The target is a carboxymuconolactone decarboxylase family protein from a Candidatus Methanomethylophilaceae archaeon: MALTKEEKEEIAQKILNSIEAKYGNIPLVNQVLAQDPDLFIPTANMAKAALESDEKKLDAKTTYLCAVAAATGLGAQHCVAAQGKHAKEAGVTKDELREAMFIGSYMAMTRAQSYAFRVLEELYKEE

The starting design is a 64-residue minibinder: MSDQDLQYLAALLDFMKENSDDYDFVRSLIERAEADAAADGGSSATARRVERLMRRLDRYRARQ

The two are predicted to dock like this:
Amino acid sequence: MALTKEEKEEIAQKILNSIEAKYGNIPLVNQVLAQDPDLFIPTANMAKAALESDEKKLDAKTTYLCAVAAATGLGAQHCVAAQGKHAKEAGVTKDELREAMFIGSYMAMTRAQSYAFRVLEELYKEE
Amino acid sequence: MSDQDLQYLAALLDFMKENSDDYDFVRSLIERAEADAAADGGSSATARRVERLMRRLDRYRARQ
């Protein structure tokens, strides 16, 4: 007999409770996703595999430095804060975290410049 | 139970902590999966997956 919709909803809620117990809050993204357990449950597993699995090649410090750099480059304010906290808990120093944040910021800057400067060079091509 | 249903039970086990209030809920669902697999002849790949889930759940209890 298959899992009912209500049982899937309860599984999703129990995973949310575990997240809250570990991190002290539930991010809005997780709250909304959990309204559809078939979206939330696989997403929660993917996040655990990407960030917390014992099978990972990247150690915890490297994982969270990568996460912070990526979130910074995307301008994802809440992700920078959450992943920065995880990085600190994994032993990342302030100097290391600042460098990861700069790397992410730098990528965002050069992406904007690359687009803009192509337009600049095209506009003044004959000059 | 479907393969997806069993994956959802495995996912919940990955998030569970020892002495979780969730133990009885999860056990009841795995026991239902055991009964379903037994009704289908008992030695299928599904039955093996269910046995692994029950072993994981028993390890949680044994750590108490």
């Amino acid at each position: 007999m298959a899992l009912t919709k209500e049982e899937k909803e309860e599984i999703a809620q129990k995973i949310l409770n575990s997240i809250e117990a570990k991190y002290g809050n539930i991010p809005l993204v997780n709250q909304v996703l959990a309204q559809d357990p078939d979206l939330f449950i696989p997403t929660a597993n993917m996040a655990k595999a990407a960030l917390e699995s014992d099978e990972k090649k990247l150690d915890a410090k490297t994982t969270y430095l990568c996460a912070v750099a990526a979130a910074t480059g995307l301008g994802a304010q809440h992700c920078v804060a959450a992943q920065g906290k995880h990085a600190k808990e994994a032993g990342v120093t302030k100097d290391e975290l600042r460098e990861a944040m700069f790397i992410g910021s730098y990528m965002a800057m050069t992406r904007a410049q690359s687009y803009a400067f192509r337009v600049l060079e095209e506009l003044y091509k004959e000059e | 139970m479907s393969d997806q249903d069993l994956q959802y039970l495995a996912a919940l086990l990955d998030f569970m902590k020892e002495n979780s209030d969730d133990y009885d809920f999860v056990r009841s669902l795995i026991e239902r999966a055991e009964a379903d697999a037994a009704a289908d002849g008992g030695s299928s790949a599904t039955a093996r997956r269910v046995e692994r889930l029950m072993r994981r759940l028993d390890r949680y209890r044994a750590r108490q």

The site spans the target's N-terminal tail, its first helix, and a helical stretch from Pro37 to Lys48. Nonpolar target residues such as Leu3, Ile11, Ile15 and Ile41 lie among charged ones, including Glu7, Lys14 and Asp38. The binder faces them with its first two helices. All structures and effects described here are predicted by computation, and none has been checked by experiment. Each binder mutant is compared with the parent sequence, meaning the best design so far.

What happens on changing leucine 12 to isoleucine, aspartate 22 to isoleucine and leucine 29 to arginine? This is predicted to weaken binding greatly. In the parent, Leu12 on helix 1 touches target Ile11 and Lys14, while on helix 2 Asp22 pairs with that lysine and Leu29 meets target Leu3 and Glu7. The mutant cannot be placed reliably, so the lost salt bridge and a charge beside nonpolar surface are only suspects.

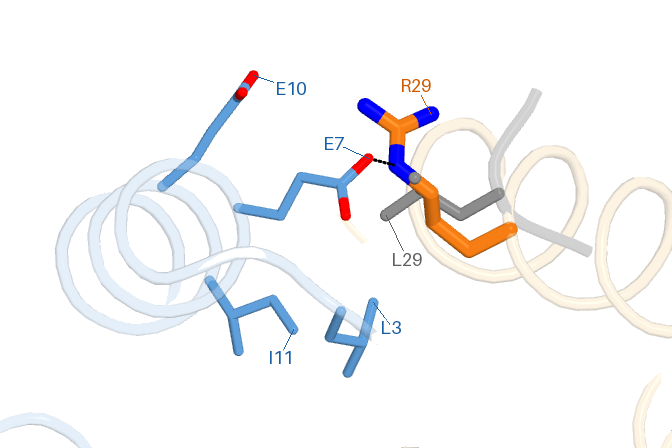
Leucine 29 to arginine near target Leu3, Glu7 and Ile11, with the old side chain gray, the new one orange and target residues blue. Dashes in these pictures mark polar contacts in a single prediction; some don't hold up in repeat predictions, and the text doesn't count them.

What about tyrosine 8 to phenylalanine with aspartate 36 to proline? The pair is predicted to weaken binding. On helix 1, Phe8 still lies against target Lys8, Asp38, Ile41 and Pro42, but lacks the hydroxyl that bonded to Asp38. Pro36 gives up a hydrogen bond to the backbone of target Met1 and may also distort helix 2.

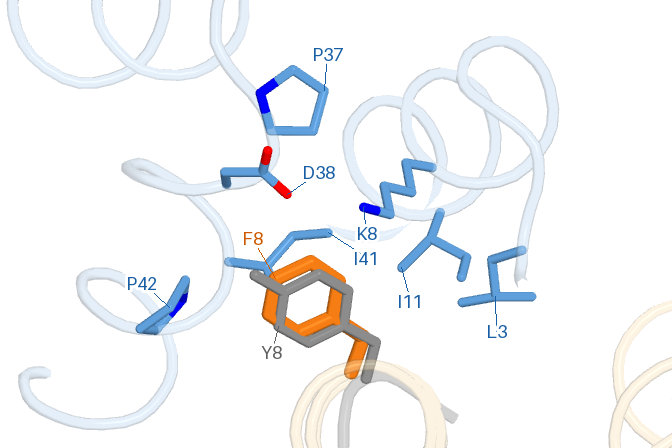
Tyrosine 8 to phenylalanine, among target Lys8, Asp38, Ile41 and Pro42.

How do phenylalanine 15 to lysine and leucine 29 to isoleucine fare? Predicted binding weakens sharply. The parent's Phe15, on helix 1, nestles among target Ile15, Ser18, Ala44 and Lys48. Lysine probably suits this partly nonpolar pocket poorly, especially beside another lysine, but no dependable complex emerges to show the new contacts.

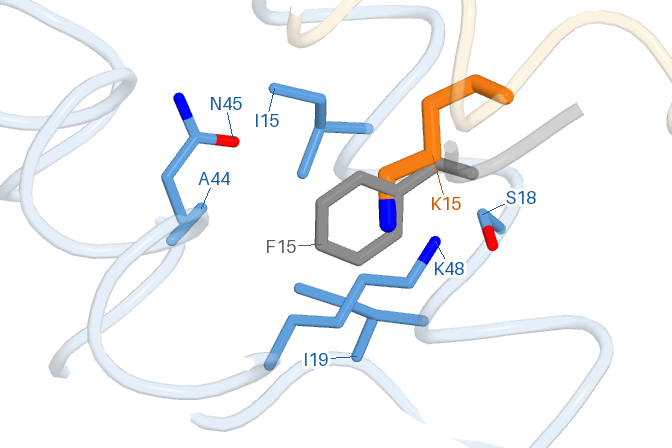
Phenylalanine 15 to lysine, near target Ile15, Ser18, Ala44 and Lys48.

What follows from alanine 11 to isoleucine, leucine 12 to valine and arginine 32 to tyrosine? Together they are predicted to weaken binding. The binder's Ile11 makes fuller contact with target Ile41 and Asn45, but the shorter Val12 no longer reaches target Lys14. On helix 2, Tyr32 still touches target Met1 while losing arginine's salt bridge to Glu7 and hydrogen bond to the Ala2 backbone. These losses seem to outweigh the added packing.

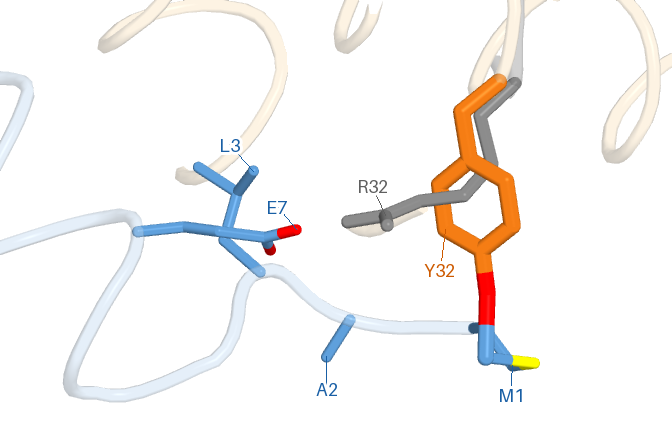
Arginine 32 to tyrosine, beside target Met1, Ala2 and Glu7.

What is the effect of phenylalanine 15 to tyrosine with arginine 32 to leucine? Binding is predicted to weaken. Tyr15 keeps the ring's contacts, reaches target Ile19 and hydrogen bonds to the backbone of target Ala44. Leu32, however, cannot make arginine's polar links to target Ala2 and Glu7, which looks the likelier cause.

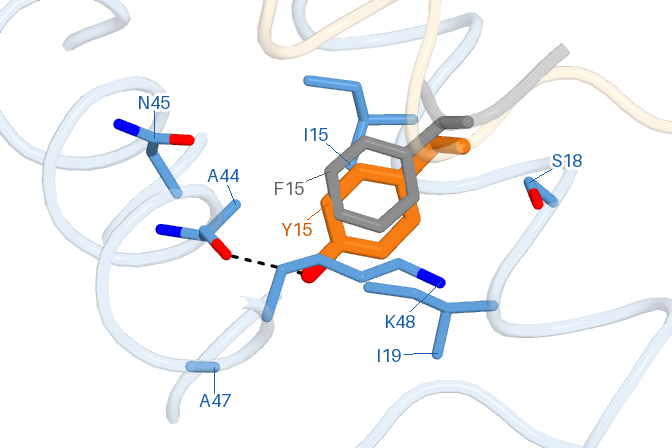
Phenylalanine 15 to tyrosine, with target Ile15, Ile19, Ala44 and Lys48.

Where do leucine 12 to glutamate and aspartate 36 to tyrosine lead? They are predicted to weaken binding severely. Glu12 stays against target Lys14 but leaves target Ile11, a nonpolar surface that presumably suits leucine better than a carboxylate. Tyr36 only grazes target Met1, and the hydrogen bonds from binder positions 32 and 36 to the target's tail both disappear.

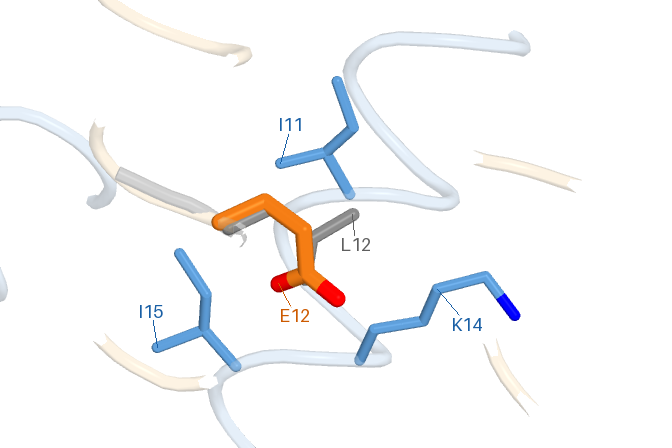
Leucine 12 to glutamate, facing target Ile11, Lys14 and Ile15.

What comes of aspartate 14 to asparagine and glutamine 64 to asparagine? The pair is predicted to strengthen binding, and this mutant becomes the parent sequence. Asn14, on helix 1, retains contact with target Lys48 and adds a hydrogen bond to target Asn45; an amide can donate such bonds as well as accept them. Position 64, at the binder's end, has no lasting target contact either way, so Asn14 is the more plausible contributor, though it is not tested alone.

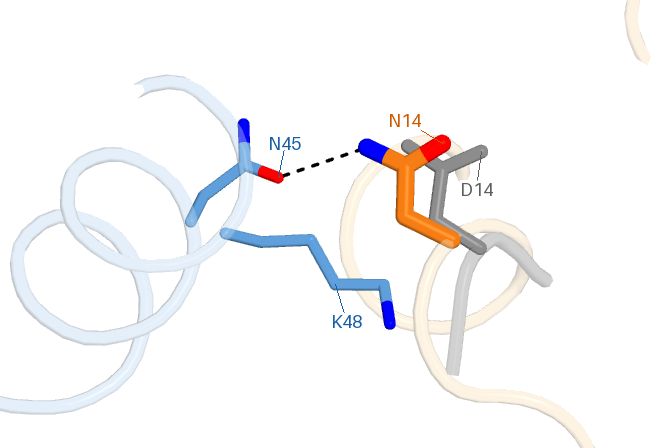
Aspartate 14 to asparagine, next to target Asn45 and Lys48.

How does this parent respond to aspartate 5 to glutamate and aspartate 22 to lysine? Much weaker binding is predicted. Glu5, on helix 1, preserves the hydrogen bond to the backbone of target Leu3 and also touches Ala2. The binder's Lys22 gains a hydrogen bond to target Ser18 but replaces the salt bridge to target Lys14 with a like charge. That reversal may dominate, despite a new salt bridge between binder Glu18 and target Lys48.

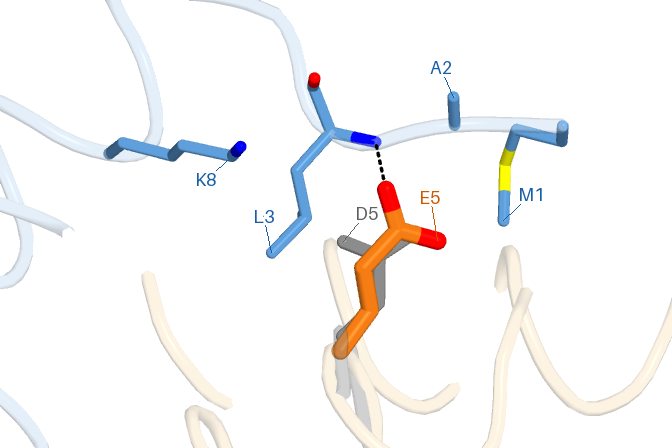
Aspartate 5 to glutamate, near target Ala2, Leu3 and Lys8.

What do aspartate 22 to glutamate and arginine 32 to tryptophan do? They are predicted to weaken binding greatly. The parent's residues form salt bridges with target Lys14 and Glu7, respectively. Glutamate keeps the charge with a longer reach, whereas tryptophan cannot pair with an acid. With no trustworthy arrangement of the complex, the new contacts are unknown.

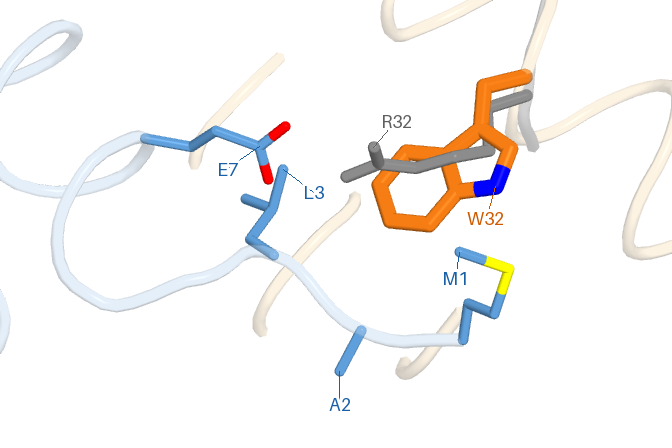
Arginine 32 to tryptophan, with target Met1, Leu3 and Glu7.

And asparagine 14 to histidine with phenylalanine 15 to aspartate? Predicted binding weakens markedly. His14 touches target Lys48 but drops the hydrogen bond to Asn45. Asp15 forms a salt bridge with that lysine and still meets target Ser18, yet loses target Ile15 and Ala44. A charge pair is apparently a poor substitute for a ring filling this pocket.

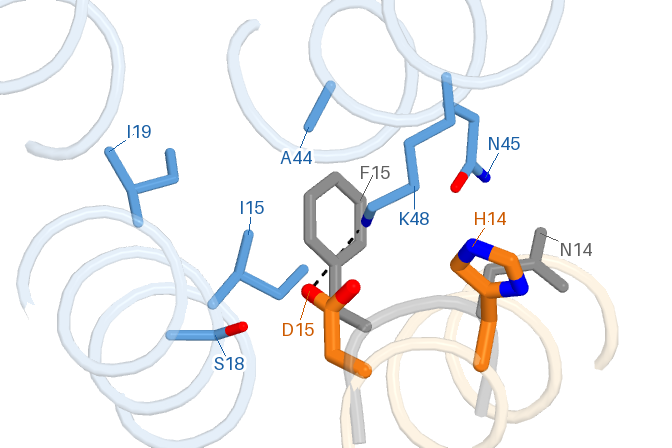
Phenylalanine 15 to aspartate and asparagine 14 to histidine, near target Ile15, Ala44, Asn45 and Lys48.

What results from aspartate 5 to methionine and aspartate 36 to isoleucine? These mutations are predicted to weaken binding. Met5 rests against target Leu3 and Ile36 against target Met1, but both aspartates' hydrogen bonds to that backbone are gone. The exposed tail seems to prefer polar partners, and new bonds from binder Gln4 to target Lys8 and Asp38 do not make up the difference.

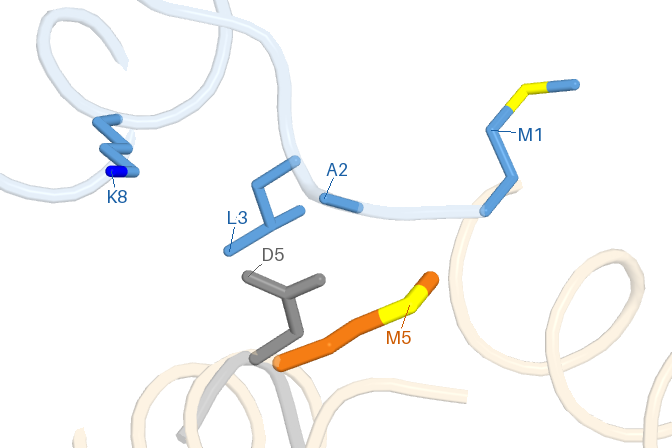
Aspartate 5 to methionine, beside target Met1, Leu3 and Lys8.

How about aspartate 21 to asparagine and arginine 32 to aspartate? Binding is predicted to weaken substantially. Position 21, in a binder loop, loses only a glancing contact with target Lys14. Asp32 loses both target Met1 and the salt bridge to Glu7, and its negative charge may repel that glutamate.

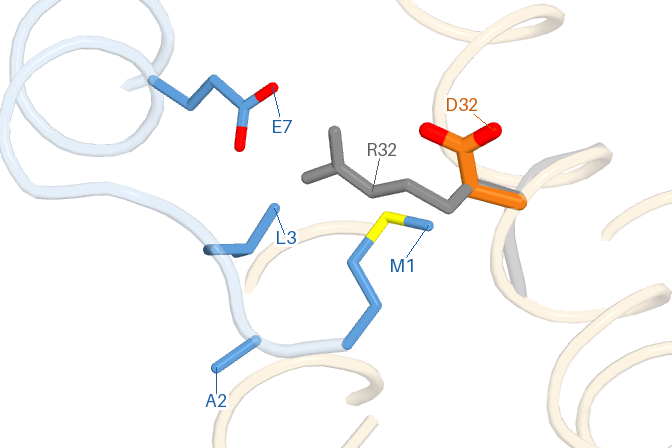
Arginine 32 to aspartate, near target Met1, Ala2 and Glu7.

What happens with aspartate 5 to asparagine and alanine 11 to valine? The combination is predicted to weaken binding. Val11 adds target Ile41 to alanine's contact with Asn45. Asn5 stays against target Leu3 but no longer bonds to its backbone, perhaps because an amide is a weaker acceptor than a carboxylate. Valine's lower preference for helices could also contribute.

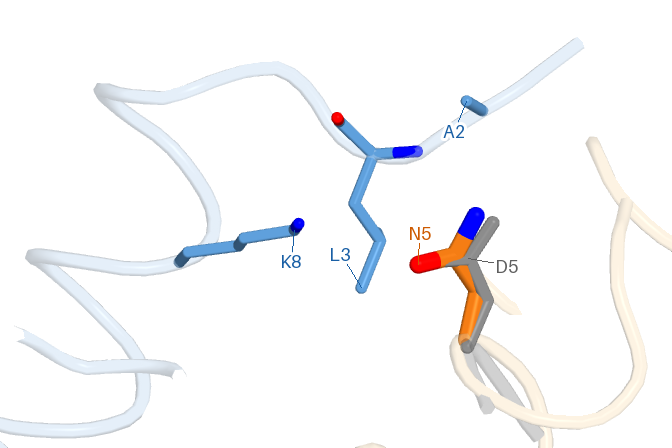
Aspartate 5 to asparagine, with target Ala2, Leu3 and Lys8.

How do asparagine 14 to phenylalanine and lysine 17 to arginine affect the design? Weaker binding is predicted. Phe14 spreads over target Lys48, Ala49 and Ser53, and Arg17 in the loop meets target Ala21, whereas lysine merely brushed Ser18. The hydrogen bond to target Asn45 is lost, however, and may be worth more than the extra surface.

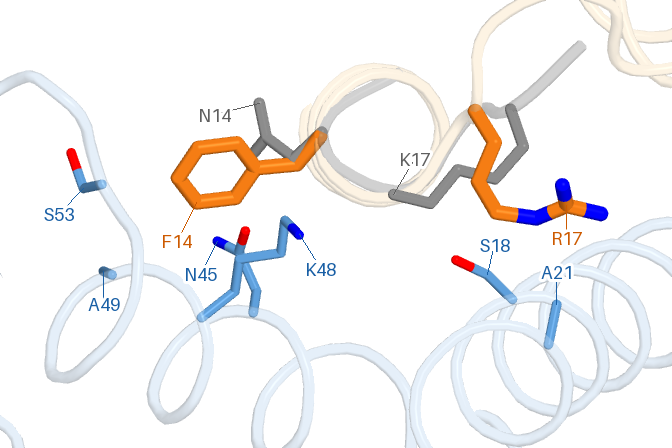
Asparagine 14 to phenylalanine and lysine 17 to arginine, with target Ala21, Asn45, Lys48, Ala49 and Ser53.

What about leucine 9 to isoleucine, glutamate 34 to arginine and arginine 59 to glutamate? They are predicted to strengthen binding, and all three join the parent sequence. Leu9, on helix 1, only skimmed target Leu3 and Ile11, and Ile9 has no persistent target contact. Neither do positions 34 and 59, on helices 2 and 3, before or after. The contacts do not explain this gain.

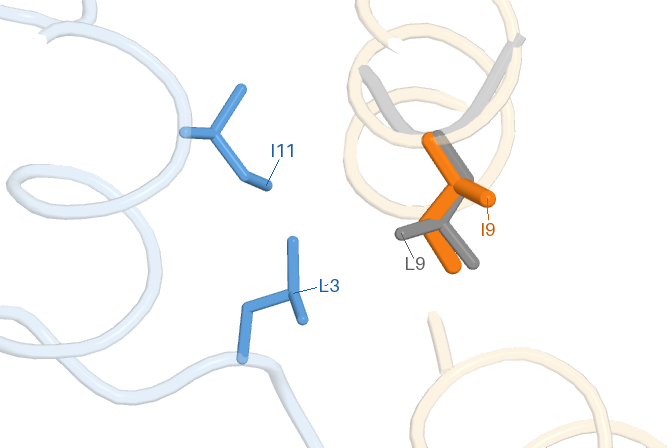
Leucine 9 to isoleucine, shown with target Leu3 and Ile11.

What follows from tyrosine 8 to phenylalanine, alanine 11 to leucine and arginine 32 to isoleucine? This set is predicted to weaken binding sharply. Leu11 gains contact with target Ile41, but Phe8 forfeits the hydrogen bond to target Asp38. Ile32 hardly reaches target Met1 and Glu7, with which arginine formed a hydrogen bond and a salt bridge. The result fits a need for Arg32, although the mutations cannot be separated.

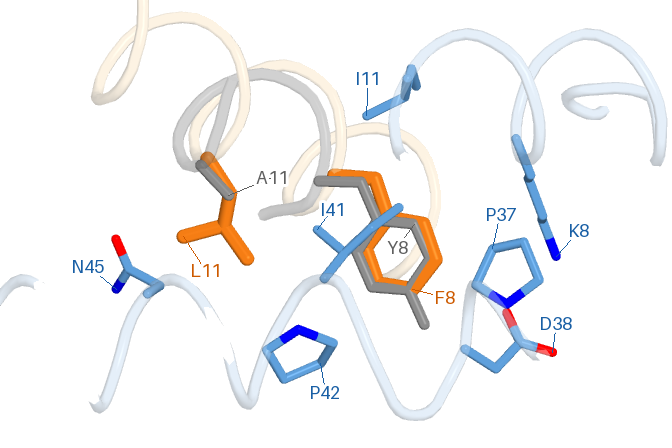
Tyrosine 8 to phenylalanine and alanine 11 to leucine, near target Asp38, Ile41, Pro42 and Asn45.

Where do glutamine 4 to asparagine and valine 26 to alanine lead? Predicted binding is essentially unchanged, and the parent sequence stays. Gln4 made only faint contact with target Lys8 and Asp38, which the shorter Asn4 loses. Position 26, on helix 2, does not engage the target in either form, so little seems to be at stake.

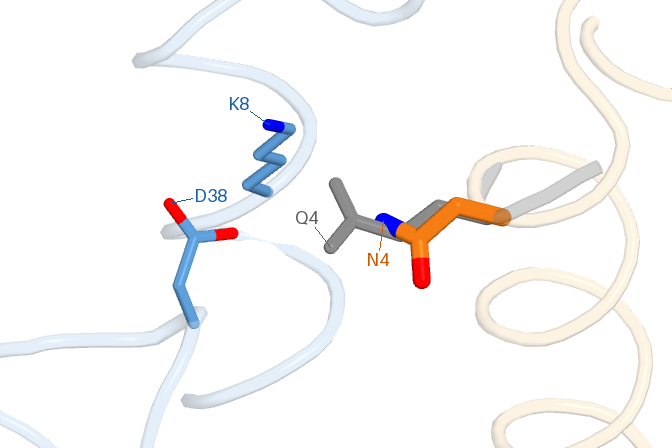
Glutamine 4 to asparagine, with target Lys8 and Asp38.

What is the effect of aspartate 22 to threonine, serine 28 to arginine and serine 44 to proline? Binding is predicted to weaken. Thr22 still touches target Lys14 but, being neutral, cannot form the salt bridge. Positions 28 and 44 hold no target contacts before or after, so the missing charge is a likely cause, though proline might also affect helix 3.

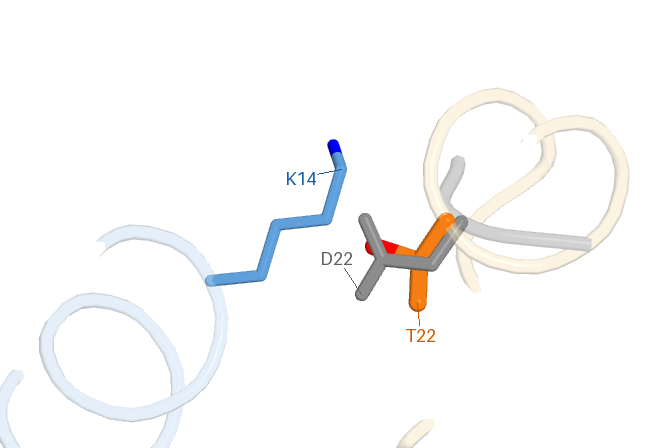
Aspartate 22 to threonine, beside target Lys14.

How do tyrosine 8 to aspartate, lysine 17 to glycine and leucine 57 to alanine fare? They are predicted to leave binding about the same and are not kept. Asp8 retains target Ile41, loses Leu3 and Pro42, and brings a like charge near Asp38, tyrosine's former hydrogen-bond partner. New salt bridges from binder Asp8 and Asp5 to target Lys8 may compensate. Gly17 loses only a light touch on target Ala21, and position 57, on helix 3, remains outside the interface.

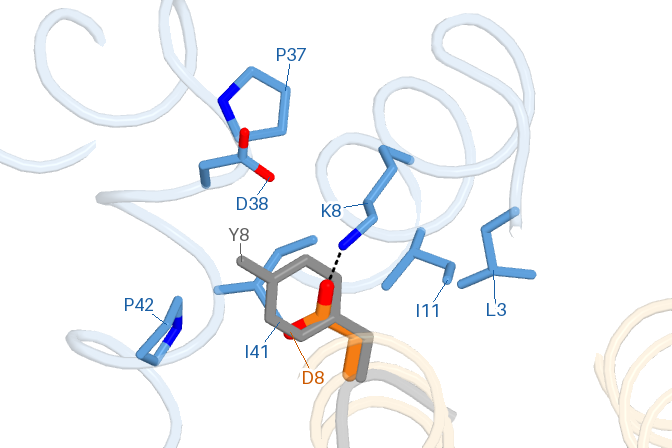
Tyrosine 8 to aspartate, among target Leu3, Lys8, Asp38 and Ile41.

The best design overall is: MSDQDLQYIAALLNFMKENSDDYDFVRSLIERARADAAADGGSSATARRVERLMRRLDEYRARN

It carries leucine 9 to isoleucine, aspartate 14 to asparagine, glutamate 34 to arginine, arginine 59 to glutamate and glutamine 64 to asparagine. Its interface is modelled with confidence, and it is predicted to bind much more strongly than the starting design.

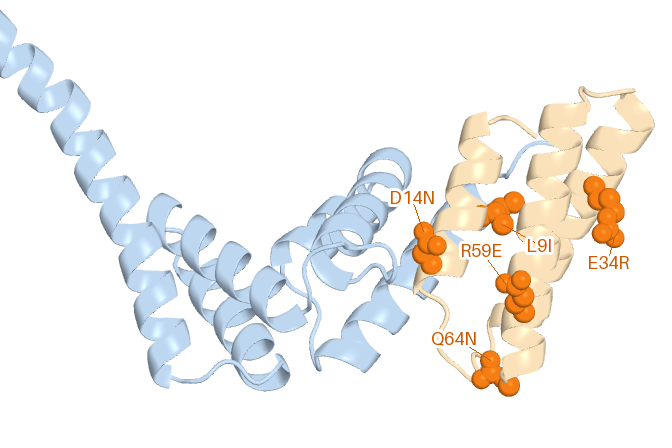
The final complex, with the target pale blue, the binder pale orange and side chains that differ from the start as orange spheres.

For this target, the predictions favor a nonpolar center surrounded by specific polar contacts, though each position's role is inferred from combined mutations. At the center, binder Phe15 fills the pocket formed by target Ile15, Ile19 and Ala44, while Leu12, Phe25 and Leu29 cover target Ile11. Around it, the favored binder residues are Asp22 opposite target Lys14, Arg32 opposite target Glu7, Asn14 bonding to target Asn45, and Asp5 and Asp36 holding the backbone of the target's tail. Binder position 8 suits tyrosine, although aspartate paired with target Lys8 appears tolerable.

The predictions argue against charges at binder positions 12, 15 and 29, against replacing Asp22 or Arg32, and against trading hydrogen bonds for nonpolar bulk. No mutant with a larger side chain at position 11 comes out ahead. Positions with little or no target contact are still worth varying, since they too can strengthen predicted binding.